# Mutations in a minibinder designed against DksA

The target is the RNA polymerase-binding transcription factor DksA from a Gammaproteobacteria bacterium.

Target sequence: MNVKQKQHFQDILESWRYQLQIEQDRTADKIQKNVSHFPDESDRATHEEEFTLELRTRERERKLLSKIKESVEDLKADDYGYCASCGIEIGIRRLEARPTATRCIDCKTIEEIHERQQYG

Starting minibinder: QSLLDEMLELASQVTDEDDYRKLMTAMLIYIWQMYTRLVDREEAEEGGSEDEEEELLSEEDFDAFEDSLEKVSLEFIDELEERYNAGVARQQ

Co-folded model of the target and the binder:
């Protein structure tokens, strides 16, 4: 991976991190408002359902942020773009579509099979 | 979706490689944000299934989400590149 490609992925990861952080800040504001009093019981029940959905959305985004942070650290350490299991270079096209990928497609498939066997 | 169509059309007008990379970055970030919201809305529309409660996002569910996101992203990257290459060729 050359210097231009590394800069390209740095830009992608930082831009994605920024957008996800905006969404996290919006969720924090909603949580603060949700501890507020609601005068109507039907409004409270509806609001609790929306709040539960918001928490699921936040959890997905939080997991993405965690993976982005790991990938940024790999960029700094010059380790980005190598499969953590077998060490080969992950294809550029795969990284463009999934910049947080840490395994090549073959190793990912093998890990998924082992995980299904472990959860019996 | 119409914003994605506008980005794809814009790709046919871009001839500088640095501008193309910036367009790709903007498109990918938009896709990833839009797709995340679409998945969440579909789960809400399934509605009264609150069985998974508060530990909703298993590693398998998150991995399936990432797999789907990768697939969608690959399709748009391929299409963006086709539009860019066609635009560069058309300069002739």
């Amino acid at each position: 991976m050359n210097v231009k490609q590394k800069q390209h992925f740095q830009d992608i990861l930082e831009s994605w991190r920024y957008q996800l952080q905006i969404e996290q800040d919006r969720t924090a504001d909603k949580i603060q408002k949700n501890v507020s009093h609601f005068p109507d019981e039907s409004d409270r029940a509806t609001h609790e359902e929306e709040f539960t959905l918001e928490l699921r959305t936040r959890e997905r985004e939080r997991k993405l942020l965690s993976k982005i942070k790991e990938s940024v650290e790999d960029l700094k350490a010059d380790d980005y773009g190598y499969c953590a299991s077998c060490g080969i270079e992950i294809g550029i096209r795969r990284l463009e579509a999934r910049p947080t990928a840490t395994r090549c497609i073959d190793c990912k498939t093998i890990e998924e099979i082992h995980e299904r066997q472990q959860y019996g | 979706q119409s914003l994605l169509d506008e980005m794809l059309e814009l790709a046919s007008q871009v001839t500088d490689e640095d501008d193309y990379r910036k367009l790709m970055t903007a498109m990918l970030i938009y896709i990833w944000q839009m797709y995340t919201r679409l998945v969440d809305r579909e789960e809400a529309e399934e509605g009264g299934s609150e069985d998974e409660e508060e530990e909703l996002l298993s590693e398998e569910d998150f991995d399936a989400f990432e797999d789907s996101l990768e697939k969608v992203s690959l399709e748009f990257i391929d299409e963006l590149e086709e539009r860019y290459n066609a635009g560069v060729a058309r300069q002739q």

All structures and changes in binding described here are computed predictions, not measurements.

## Trial 1

E70R and L74D, both in binder helix 3, make the modelled interface deteriorate sharply. In the starting design, Glu70 forms salt bridges with target Arg94 and Arg98, and Leu74 rests against target Arg93 and Ala97. The variant cannot be placed reliably, so its contacts are unknown. Adding positive charge beside the arginines and charging a nonpolar contact could each be costly.

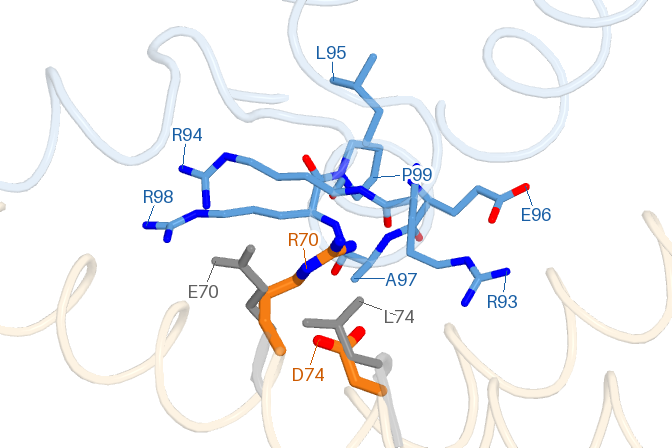
E70R and L74D, laid onto the earlier pose near target Arg93, Arg94, Ala97 and Arg98, with old side chains gray, new ones orange and target residues blue. Only one of the repeated predictions is pictured each time, with dashes for its possible hydrogen bonds; the discussion ignores those that don't recur across predictions.

## Trial 2

W32F and L74Q leave the modelled interface essentially unchanged. In helix 2, Trp32 lies against target Ile12, Trp16 and Pro99; the smaller Phe32 keeps Trp16 and meets Leu20, Glu61 and Leu64 instead. Gln74 retains target Ala97 but loses Arg93. The new packing may offset the losses, and the starting design remains the incumbent.

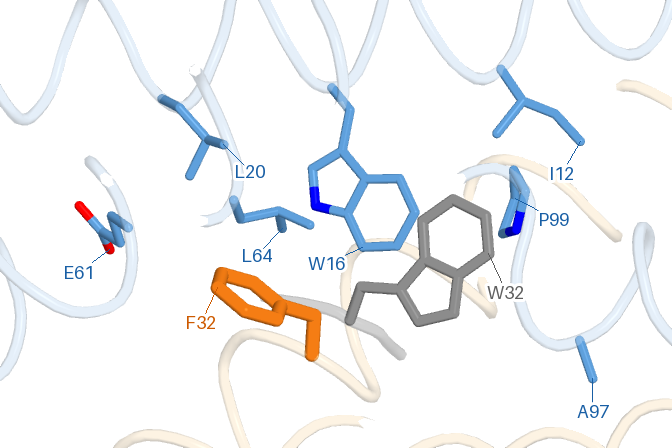
W32F with target Ile12, Trp16, Leu20, Glu61, Leu64 and Pro99.

## Trial 3

With E66N and E70W, the modelled interface deteriorates severely. The original helix 3 glutamates pair with a basic patch on the target, Glu66 with Lys67 and Arg98, and Glu70 with Arg94 and Arg98. No dependable binding pose emerges for the variant. Neutralizing both acids plausibly removes important attraction, although the bulk of tryptophan may also interfere.

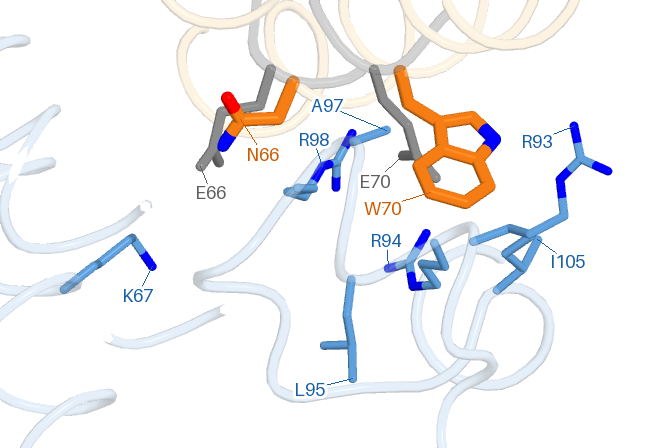
E66N and E70W with target Lys67, Arg94 and Arg98.

## Trial 4

E43V and E66R cause a large deterioration of the modelled interface. In helix 2, Val43 has no stable contact where glutamate bridged to target Arg56 and Arg60. Arg66 sets a positive charge beside target Arg98, its former salt-bridge partner. The binder shifts, and helix 2 loses packing against target Ile12, Ser15 and Glu96, suggesting that mismatched charges can disturb distant contacts.

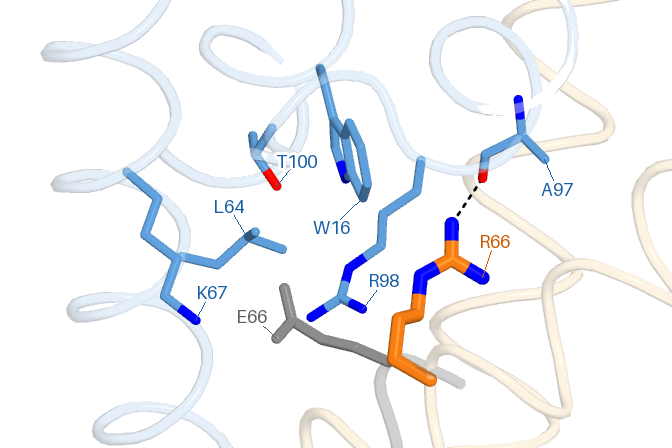
E66R with target Leu64, Lys67 and Arg98.

## Trial 5

R21L and V39A, both in helix 2, improve the modelled interface. Leu21 packs against target His8 as arginine did, but without a positive charge near the target's Lys4. Ala39 settles against target Arg60, which valine only grazed, perhaps because a smaller side chain allows a closer approach. Either could account for the gain, which comes despite lost contacts with target Arg56. This variant becomes the incumbent.

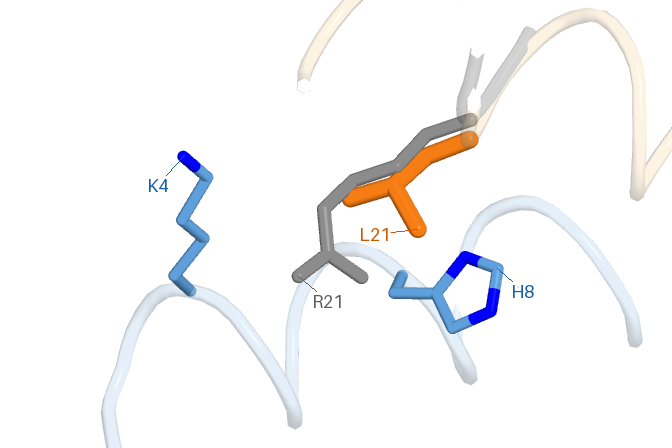
R21L with target Lys4 and His8.

## Trial 6

After M24W and I77H, the modelled interface deteriorates markedly. Trp24 in helix 2 preserves methionine's contact with target Glu96. In helix 3, however, His77 finds no lasting partner where isoleucine fitted against target Arg93, Glu96 and Ala97. A polar ring may suit that surface poorly, though crowding by Trp24 cannot be excluded.

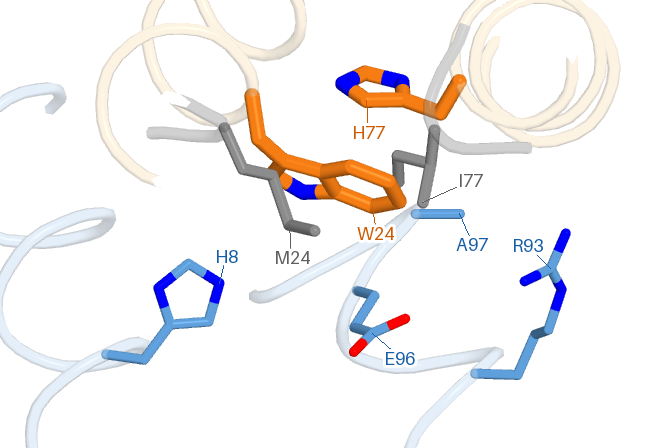
M24W and I77H with target Arg93, Glu96 and Ala97.

## Trial 7

The modelled interface deteriorates with D40N and S58Q. Asp40 in helix 2 forms a salt bridge with target Arg60, while also lying near the like-charged Glu61. Neutral Asn40 gives up the bridge and hydrogen-bonds to target Thr57. Gln58, in the loop between helices 2 and 3, only brushes target Lys63, where serine had no stable contact. The lost ion pair is a plausible cause.

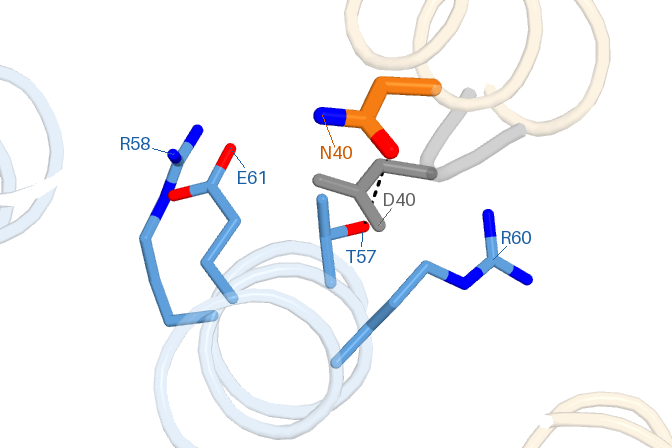
D40N with target Thr57, Arg60 and Glu61.

## Trial 8

When D40N is paired with F65M, the modelled interface deteriorates strongly. Asn40 now hydrogen-bonds to target Thr57 and Arg60, but again lacks the salt bridge. Met65 in helix 3 touches target Arg60, as phenylalanine did, while binder Trp32 loses target Ile12. Both Asn40 variants fall behind, suggesting that hydrogen bonds do not replace the charge, although neither isolates the mutation.

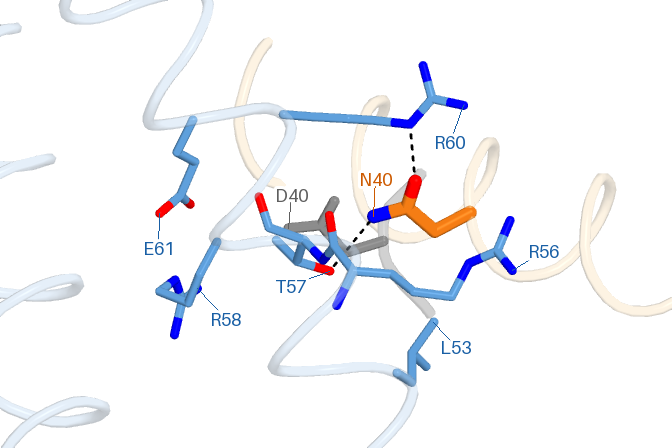
D40N with target Arg56, Thr57, Arg60 and Glu61.

## Trial 9

L57A and F65M bring a steep deterioration of the modelled interface. From the binder's loop, Leu57 lies against target Arg60 and Lys63, whose long side chains offer nonpolar surface as well as charge. Alanine seems too short to reach them and makes no steady contact. Met65 again keeps target Arg60, so its share of the loss is unclear.

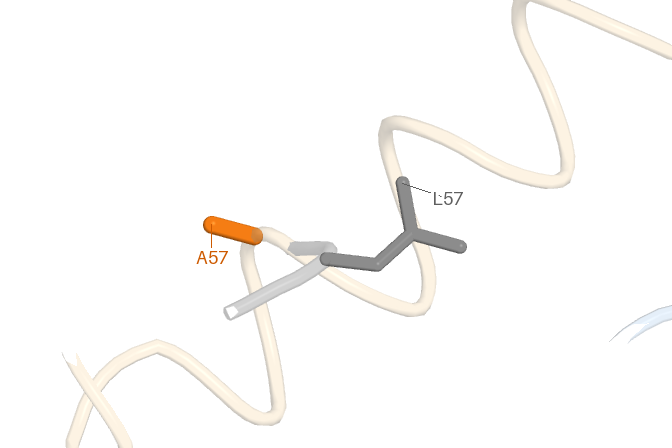
L57A, with the old binder laid onto the new pose and no target residue close enough to draw.

## Trial 10

Q33D and D78E have no appreciable effect on the modelled interface. In helix 2, Asp33 keeps target Gln19 but loses glutamine's hydrogen bond to Trp16 and sits near the like-charged Glu23. In helix 3, Glu78 barely reaches target Arg93, with which aspartate formed a salt bridge. Both lost interactions appear dispensable here, and the incumbent stays.

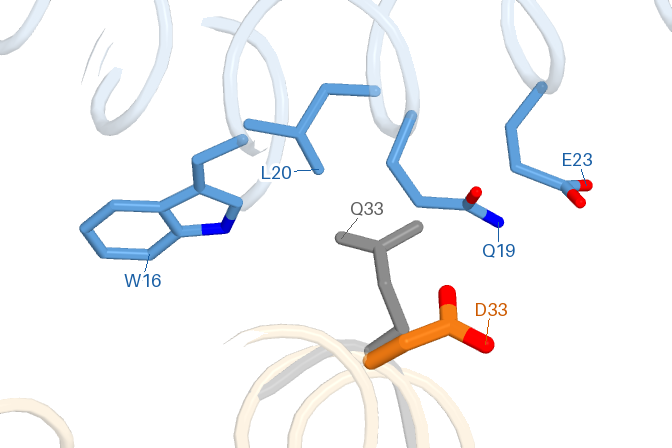
Q33D with target Trp16, Gln19 and Glu23.

## Trial 11

With E43D and F62Q, the modelled interface improves. The shorter Asp43 preserves the salt bridge to target Arg60. In helix 3, Phe62 packed against target Arg60, Lys63, Leu64 and Lys67; Gln62 keeps the first two and adds a hydrogen bond to the Arg60 backbone. Binder Asp40 and Glu55 also gain contacts with target Arg56, and binder Arg41 with Leu53. A closer polar fit may explain the gain, and both mutations join the incumbent.

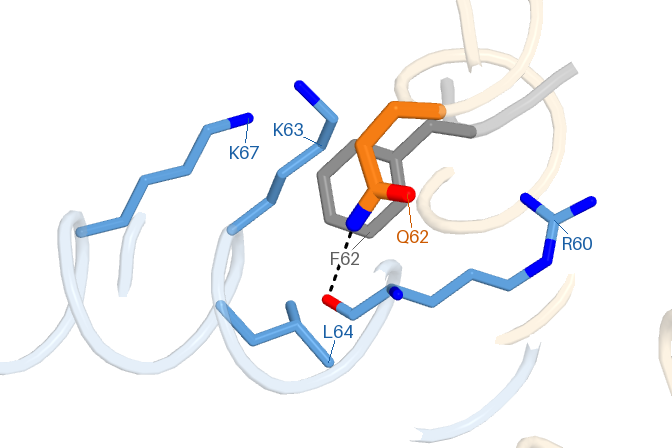
F62Q with target Arg60, Lys63, Leu64 and Lys67.

## Trial 12

E52D and E66D make the modelled interface deteriorate substantially. Loop position 52 has no stable target contact before or after. Asp66 retains the salt bridges to target Lys67 and Arg98, but packs against Arg98 in place of Leu64 and Lys67. Binder Trp32 also loses target Ile12 and Pro99. Side-chain length, as well as charge, may therefore matter at position 66.

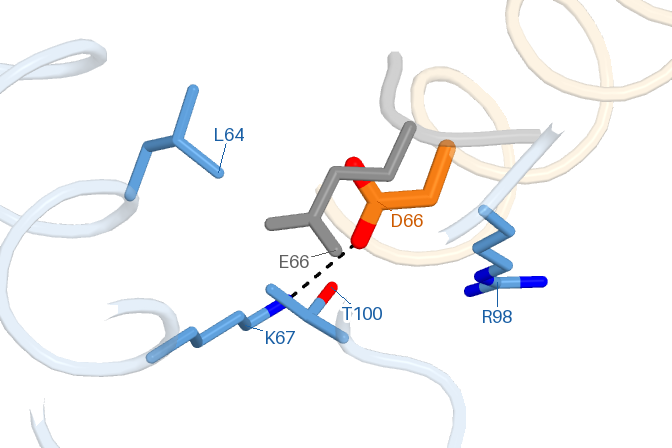
E66D with target Leu64, Lys67 and Arg98.

## Trial 13

Q62R and D67A, both in helix 3, lead to a major deterioration of the modelled interface. Arg62 forfeits glutamine's hydrogen bond to the target Arg60 backbone and brings positive charge near Lys63. Ala67 scarcely contacts target Arg98, whereas aspartate bridged to both Arg98 and Lys108. Each mutation makes the binder less negative opposite basic residues, which probably hurts.

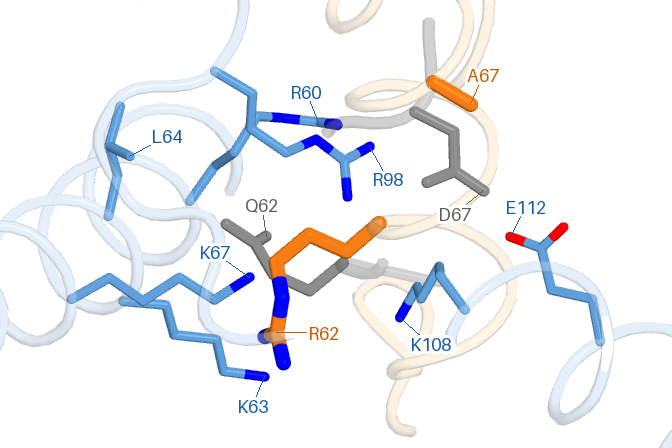
Q62R and D67A with target Arg60, Lys63, Arg98 and Lys108.

## Trial 14

The modelled interface deteriorates greatly with L28A and E52R. Leu28 in helix 2 only skims target Ile12 and Glu96, and Ala28 skims Glu96 alone. Arg52, like the glutamate it replaces, has no stable target contact. These small changes explain little, but binder Trp32 moves from target Ile12 and Pro99 toward Leu64 and Arg98, so Leu28 may help position it.

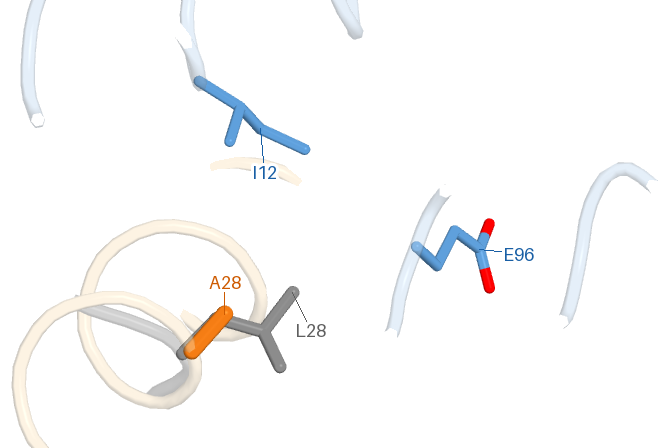
L28A with target Ile12 and Glu96.

## Trial 15

Following E54D and F65H, the modelled interface deteriorates considerably. Neither acid at loop position 54 engages the target steadily. His65 keeps target Arg60 but loses phenylalanine's contact with Leu64, and binder Glu55 and Leu57 lose backbone hydrogen bonds to target Arg56 and Glu59. Together with the Met65 variants, this suggests that a large nonpolar ring suits position 65.

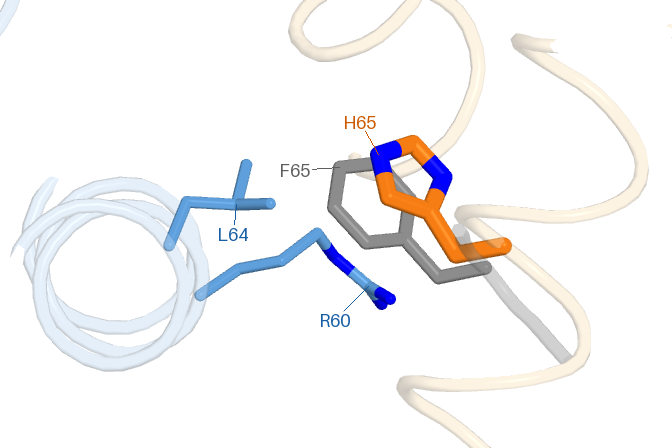
F65H with target Arg60 and Leu64.

## Trial 16

E52Q and L57E cause the modelled interface to deteriorate. Position 52 still has no steady partner. Glu57 loses leucine's packing against target Glu59, Arg60 and Lys63, along with the backbone hydrogen bond to Glu59. Despite the basic residues nearby, it forms no salt bridge. As with Ala57, the result points to a need for nonpolar bulk here.

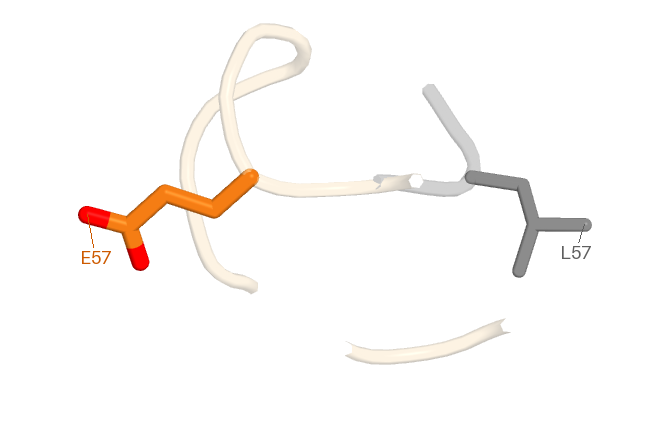
L57E, with the old binder laid onto the new pose and no target residue near enough to show.

## Trial 17

With L28M and E53K, the modelled interface deteriorates sharply. Met28 touches target Glu96 and Ala97 only lightly, losing leucine's slight contact with Ile12. In the loop, Lys53 grazes target Arg56, where glutamate had no stable contact, and binder Glu55 loses its backbone hydrogen bond to that arginine. Charge reversal may unsettle the loop, but the contacts do not fully explain so large a loss.

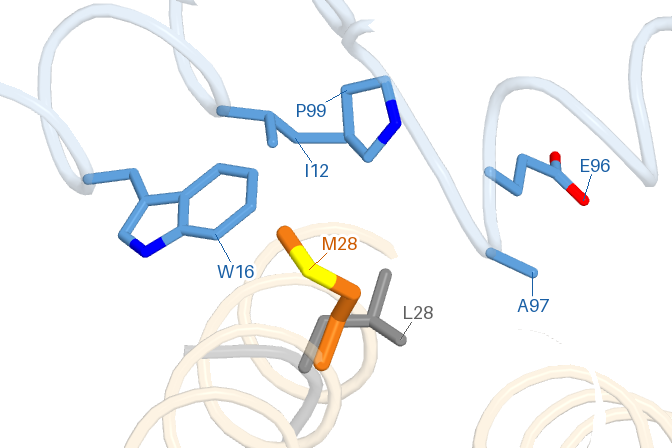
L28M with target Ile12, Glu96 and Ala97.

## Final design and target preferences

The best design is the incumbent from trial 11, carrying R21L, V39A, E43D and F62Q. Its modelled interface is confidently predicted and greatly improved over the start.

Final sequence: QSLLDEMLELASQVTDEDDYLKLMTAMLIYIWQMYTRLADREDAEEGGSEDEEEELLSEEDQDAFEDSLEKVSLEFIDELEERYNAGVARQQ

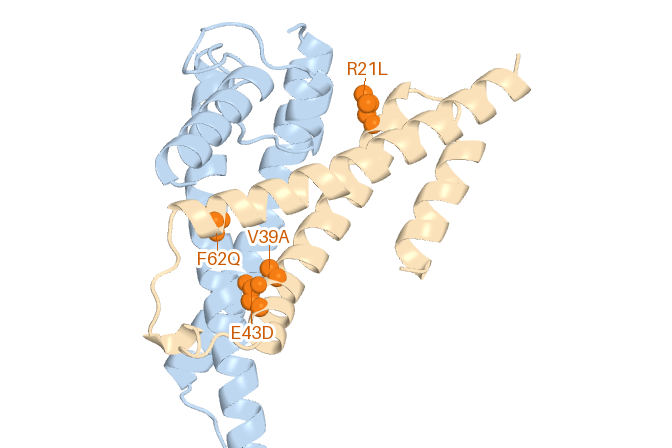
The final complex, with the target pale blue, the binder pale orange and the side chains changed by R21L, V39A, E43D and F62Q as orange spheres.

Because mutations came in pairs, preferences at single positions are inferences. The predictions favor an acidic binder face opposite the target's basic residues: Asp40 and Asp43 at Arg60, and Glu66, Asp67 and Glu70 at Lys67, Arg94, Arg98 and Lys108. They also favor nonpolar support from binder Leu57, Phe65 and Ile77, Leu28 beside an aromatic residue at 32 facing target Trp16, and the pairing of Leu21 with a small Ala39. Alongside Asp43, a neutral, hydrogen-bonding glutamine suits position 62. Binder positions 33, 74 and 78 appear more tolerant, at least of Asp, Gln and Glu respectively.

The predictions disfavor neutralizing the central acids, adding positive charge opposite the target's arginines and lysines, shortening Glu66, and replacing the nonpolar supports with small or polar side chains.